A binder for this site on the STAS/SEC14 domain-containing protein from Adhaeribacter must cover exposed phenylalanine, isoleucine and methionine side chains while accommodating the charged and polar groups around them. All structures and binding effects described here were computed, not measured.

Target sequence: MEEVYFKEDYLTLYYNRQNKTARAVWNGFLSGETLRHAIEQCNQLLDEEKPTNWLADNRKMKAIRQKDQVWIQANMIPKIVASSLRKMATLVSEDIFNRMAIENLFVKANDLIKFDHQYFKNEKAATQWLEEKHSIPS

Starting binder, a 71-residue minibinder: SLKEKIEKYYRRAQERFGTDEEEIEEEIAELEGMSQEELAEKLKSAYIAAYDEYTEEADEEVDELLEEEEQ

Each mutant was made from the best design so far, the incumbent, and compared with it. Mutations always refer to the binder.

The first mutant, A49L, enlarged a helix 3 alanine that lay against target Phe97. With leucine there, predicted affinity was much lower. No reliable bound arrangement emerged, suggesting that the position had little room beyond a methyl group.

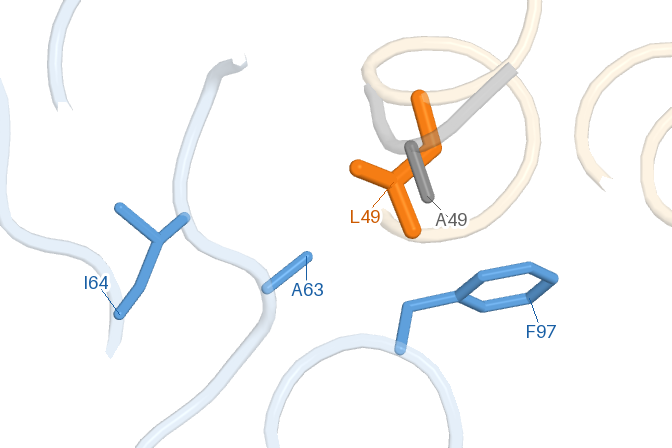
A49L near target Ala63, Ile64 and Phe97, with the old side chain in gray, the new one in orange and target residues in blue. Throughout, dashed lines are the polar contacts of just the one model drawn; a bond that most other predictions lack is treated as absent in the text.

F17Y/K42F changed Phe17 in helix 1, which rested on target Gln66, and Lys42 in helix 3, which hydrogen-bonded to the backbone of target Glu94. The predicted effect on binding was favorable, and this mutant became the incumbent. Tyr17 hydrogen-bonded to target Gln69 and met Phe97 and Met100, while Phe42 lay against target Glu94 and Asp95. The added hydroxyl and nonpolar contact may have outweighed the loss of salt bridges from binder Glu23 and Glu41, although neither mutation was tested alone.

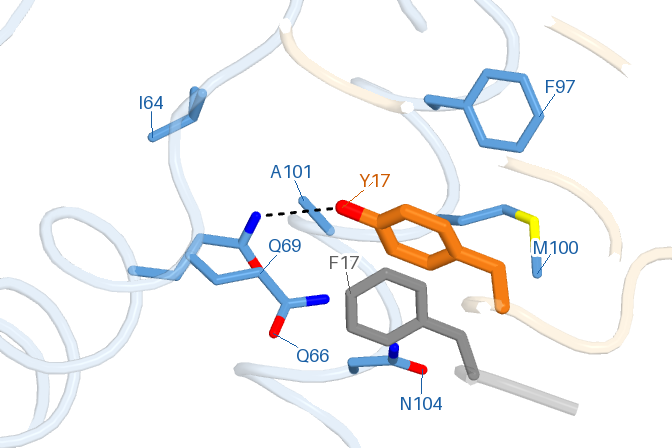
F17Y among target Gln66, Gln69, Phe97 and Met100.

I48V/A49L shortened Ile48, which contacted target Phe29, Ala63 and Arg65, and enlarged its neighbor at target Phe97. This variant was predicted to bind far more weakly than the incumbent. It could not be placed with confidence, so trimming the adjacent residue apparently did not make room for leucine.

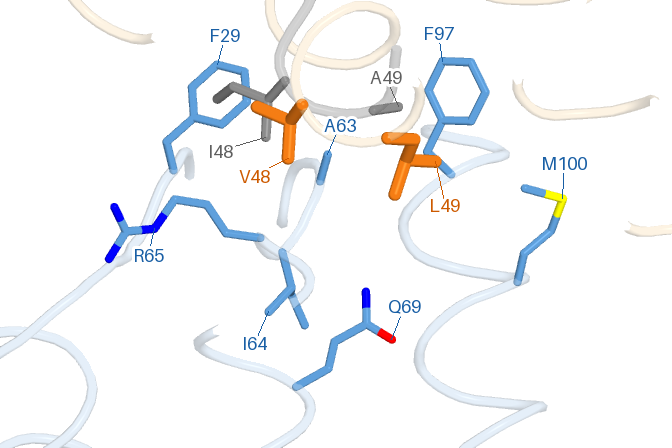
I48V/A49L near target Phe29, Ala63, Arg65 and Phe97.

Y10V removed a helix 1 ring that leaned on target Phe97. The model suggested that the binder might well bind more avidly, and the mutation was kept. Val10 only grazed Phe97, but binder Phe42 now reached that ring, and salt bridges returned from binder Glu23 to target Arg99 and from binder Glu41 to target Lys62. Although some other contacts lapsed, the smaller side chain may have let the helices settle better.

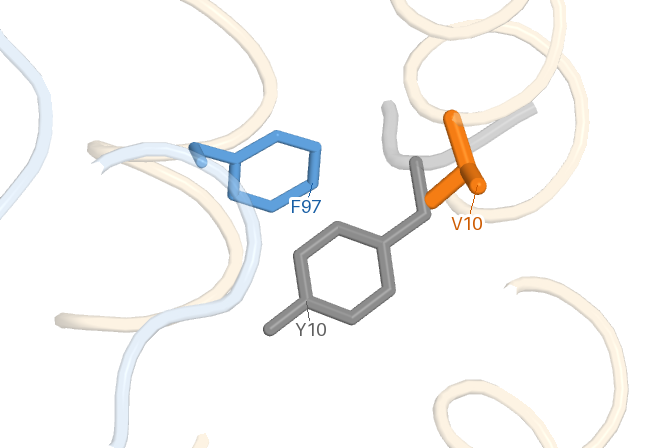
Y10V beside target Phe97.

A46D put a carboxylate in place of another helix 3 alanine touching target Phe97. Predicted affinity fell sharply. No dependable complex was obtained, probably because burying a charge against an aromatic ring, near target Asp95, is costly.

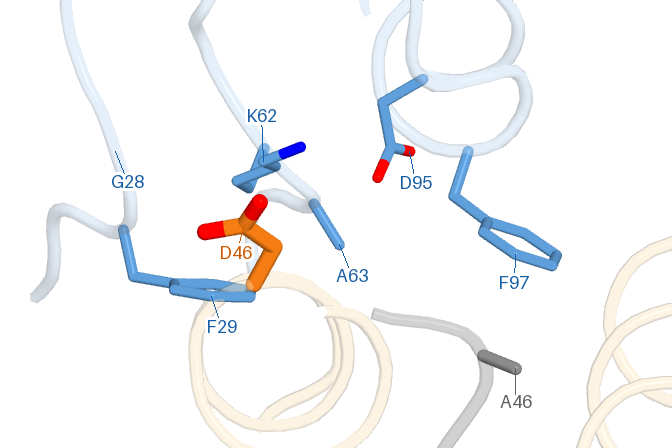
A46D laid onto the earlier design's pose, near target Asp95 and Phe97.

E27R/Y54F altered Glu27 in helix 2, which touched target Ile96 and formed a salt bridge with Arg99, and loop residue Tyr54, which had no consistent target contact in the incumbent. The modelled interface was plausibly less stable. Arg27 still touched Ile96 but brought positive charge close to Arg99, a likely penalty that the contact of Phe54 with target Arg65 did not appear to offset.

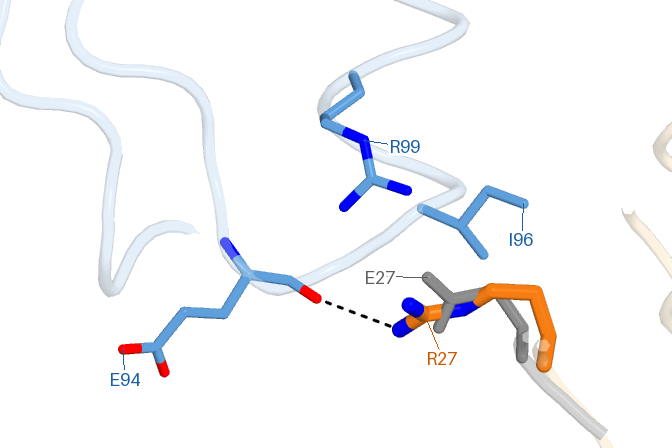
E27R near target Glu94, Ile96 and Arg99.

E41K reversed the charge of a helix 3 glutamate paired with target Lys62. Once lysine was in the sequence, computed affinity was lower. Lys41 rested on target Phe29 and no longer engaged Lys62, suggesting that a positive charge was poorly suited to this lysine's neighborhood.

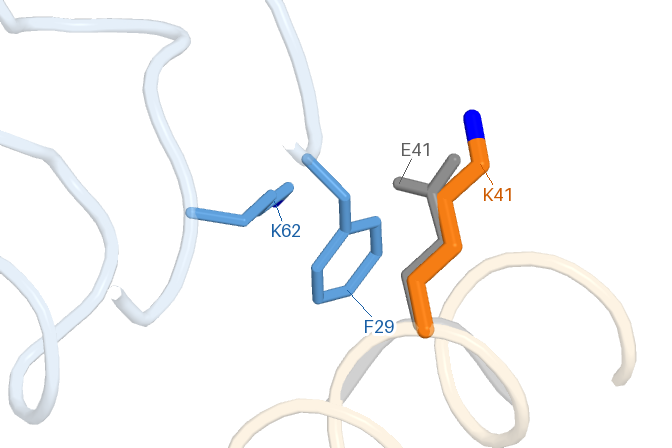
E41K beside target Phe29 and Lys62.

E27R/Y54H again replaced the binder's glutamate partner of target Arg99, this time with histidine at the loosely engaged position 54. The predicted effect was strongly detrimental. His54 hydrogen-bonded to target Arg65, whereas Arg27 made only glancing contact with target Glu94 and Ile96. Charge reversal may again have contributed, but the contacts did not explain the greater loss.

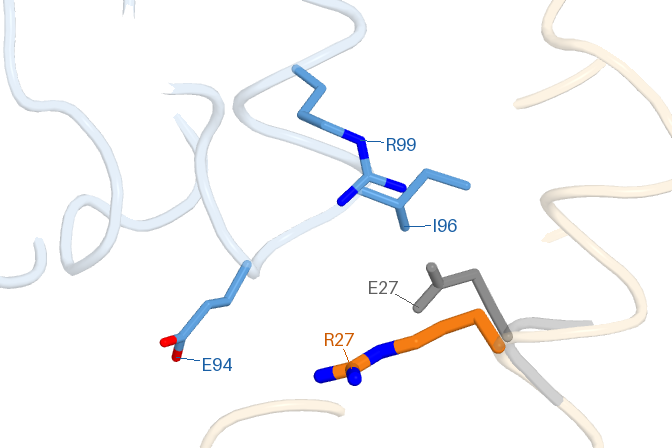
E27R with target Glu94, Ile96 and Arg99.

E27I/A46W placed hydrophobic residues at Glu27, beside target Ile96 and Arg99, and Ala46, against target Phe97. The variant was a weaker predicted binder than the incumbent. Ile27 contacted target Ile96 and Met100, and Trp46 met Phe97, but helix 1 contacts shifted and neither Glu23 nor position 27 paired with Arg99. The added bulk may have displaced the binder.

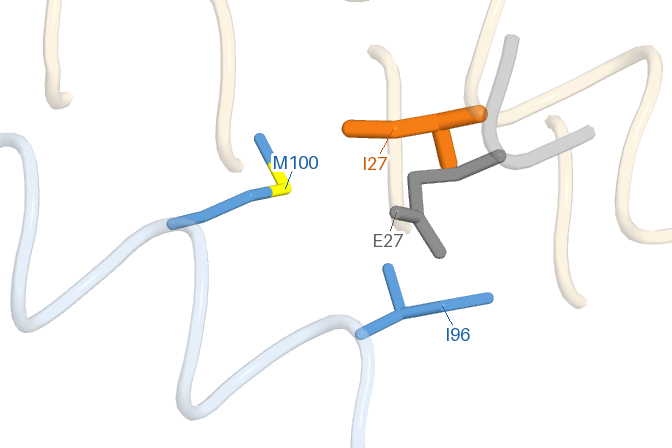
E27I near target Ile96 and Met100, with the old binder laid onto the new pose.

E27S/E41D shortened the glutamates that formed salt bridges with target Arg99 and Lys62, respectively. The prediction was that this binder might well hold the target more avidly, and it became the incumbent. Ser27 still touched target Ile96, and Asp41 lay against target Phe29 and Lys62. Neither kept its salt bridge, but binder Glu53 gained bridges to target Arg65 and Lys67. Shorter side chains may have allowed a better overall fit, though their separate contributions were unresolved.

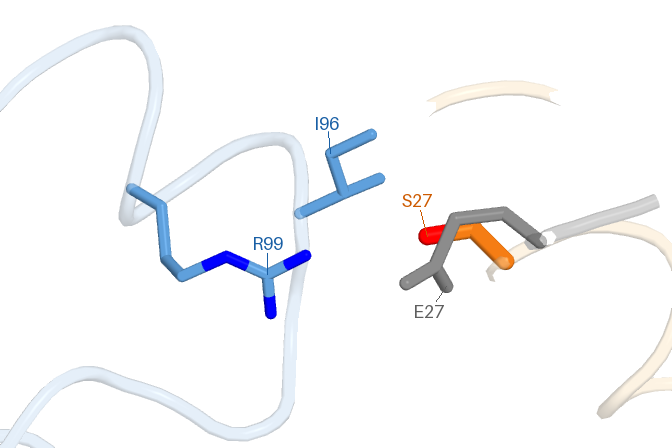
E27S beside target Ile96 and Arg99.

A13G/A49L changed two alanines that contacted target Phe97, in helices 1 and 3. Predicted affinity dropped steeply. No convincing binding mode was found. Glycine could have cost both packing and helix stability, but A49L alone had been similarly damaging in the starting design.

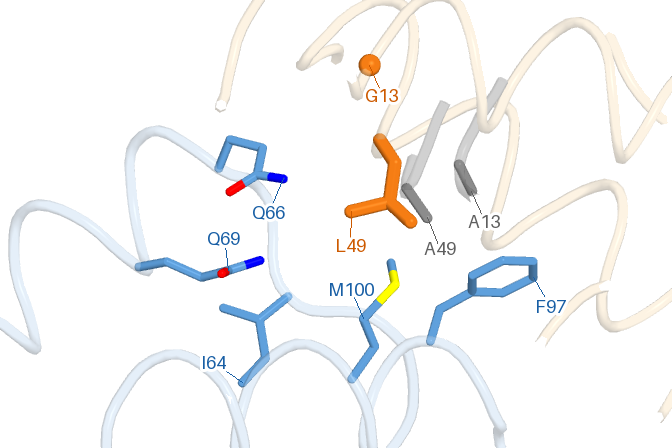
A13G/A49L near target Gln66, Gln69, Phe97 and Met100.

I48V/A49L was then made in the updated incumbent, where Ile48 still met target Phe29, Ala63 and Arg65, and Ala49 met Phe97. The computed interface was plausibly far less stable. Its geometry was again uncertain, suggesting that the intervening mutations had not relieved crowding at position 49.

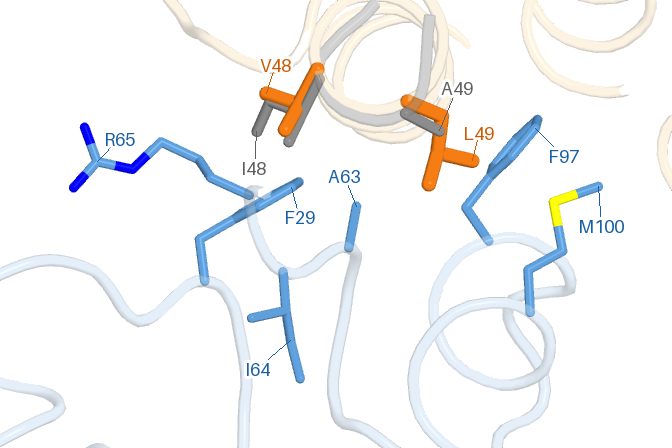
I48V/A49L laid onto the earlier design's pose, near target Phe29, Arg65 and Phe97.

V10L/T19P enlarged Val10, at target Phe97, and put proline at loop residue Thr19, which touched target Met100. With both in place, predicted affinity was much lower. The new residues kept those partners, but binder Tyr17 lost target Asn104 and binder Glu23 lost its bridge to target Arg99. Either extra bulk or a constrained loop could have shifted this edge of the interface.

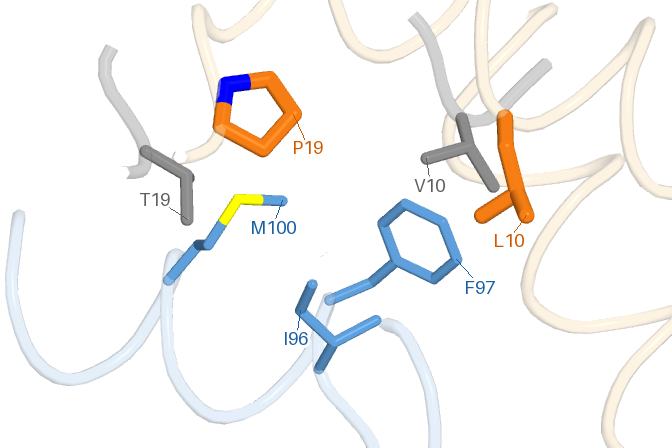
V10L/T19P near target Ile96, Phe97 and Met100.

D52E lengthened a loop aspartate that lay against target Arg65 and Gln66 and hydrogen-bonded to the backbone of Gln66 and Lys67. The computed effect on binding was severely detrimental. No trustworthy placement remained. Since the charge was unchanged, the extra methylene probably carried the carboxylate past the backbone groups that held it.

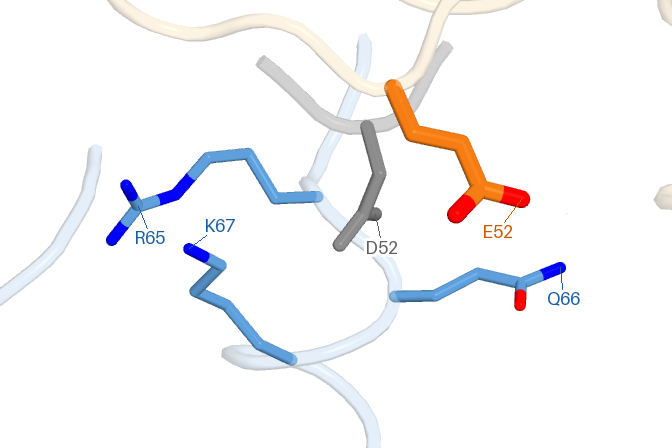
D52E laid onto the earlier design's pose, beside target Arg65, Gln66 and Lys67.

T19P/A49L combined changes at Thr19, on target Met100, and Ala49, on target Phe97. This variant was predicted to be a far weaker binder than the incumbent. Its bound position was poorly defined, as in the earlier Leu49 mutants, so the proline's contribution could not be judged.

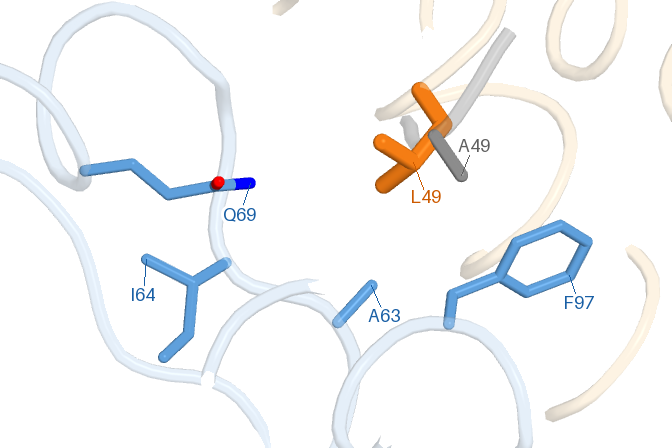
A49L near target Ala63, Ile64, Gln69 and Phe97.

A49L/Y54D replaced the alanine facing target Phe97 and a loop tyrosine without a regular partner. According to the model, the binder might well bind far less avidly. Here Leu49 did settle against target Phe97 and Met100, and Asp54 hydrogen-bonded to target Ser31. However, binder Asp52 and Glu53 lost contacts with target Arg65, suggesting that leucine was accommodated at the loop's expense.

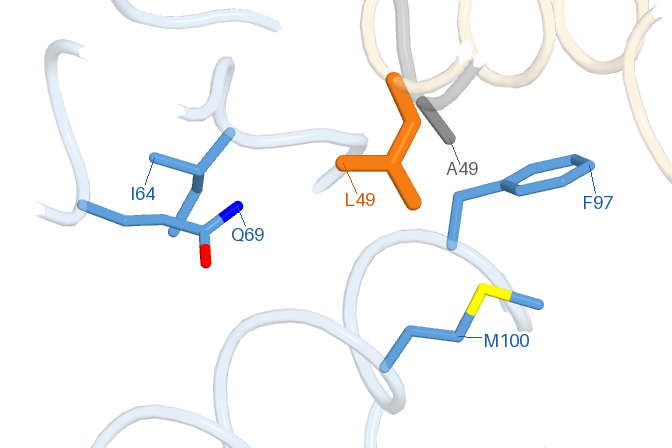
A49L among target Ile64, Gln69, Phe97 and Met100.

A49L/T55L paired the same change at target Phe97 with one at loop residue Thr55, which had no persistent contact. Predicted affinity went down markedly. Leu49 again reached target Phe97 and Met100, and Leu55 met target Phe29 and Ser31, but binder Glu53 lost its bridges to target Arg65 and Lys67. Added nonpolar contact apparently did not compensate for the disturbed loop.

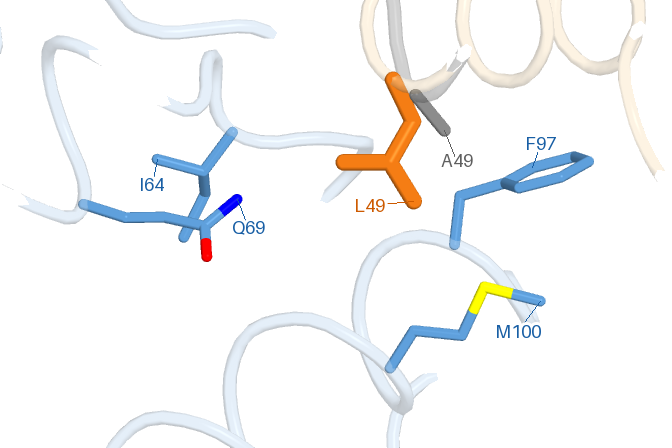
A49L with target Ile64, Gln69, Phe97 and Met100.

The best design overall was Y10V/F17Y/E27S/E41D/K42F, which had a confidently modelled interface and was predicted to bind far better than the starting binder.

Final sequence: SLKEKIEKYVRRAQERYGTDEEEIEESIAELEGMSQEELADFLKSAYIAAYDEYTEEADEEVDELLEEEEQ

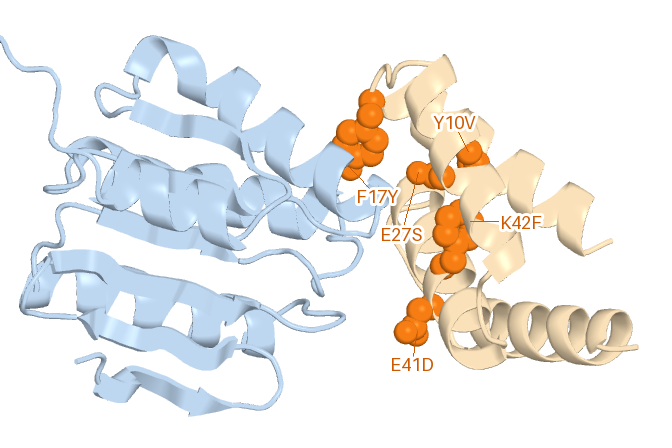
The final complex, with the target in pale blue, the binder in pale orange and side chains that differ from the start as orange spheres.

The predictions favored a close nonpolar enclosure for target Phe97, built from a compact valine at binder position 10, alanines at 13, 46 and 49, and Phe42. Beside it, binder Ile48 covered target Phe29, Ala63 and Arg65, and Ser45 hydrogen-bonded to target Asp95 and the Ala63 backbone. Tyrosine suited position 17, offering a ring to target Met100 and a hydroxyl to Gln69.

At the edges, the models favored aspartate specifically at 52 for the target backbone, and retained Glu53 opposite target Arg65 and Lys67 and Glu23 opposite Arg99. Short side chains, serine at 27 and aspartate at 41, were favored as a pair. The predictions argued against leucine at 49, a carboxylate at 46, a longer acid at 52, and positive charge facing target Lys62 or, less directly, Arg99. Tryptophan at 46, proline at 19, leucine at 10 and glycine at 13 appeared only in unfavorable combinations and warranted caution.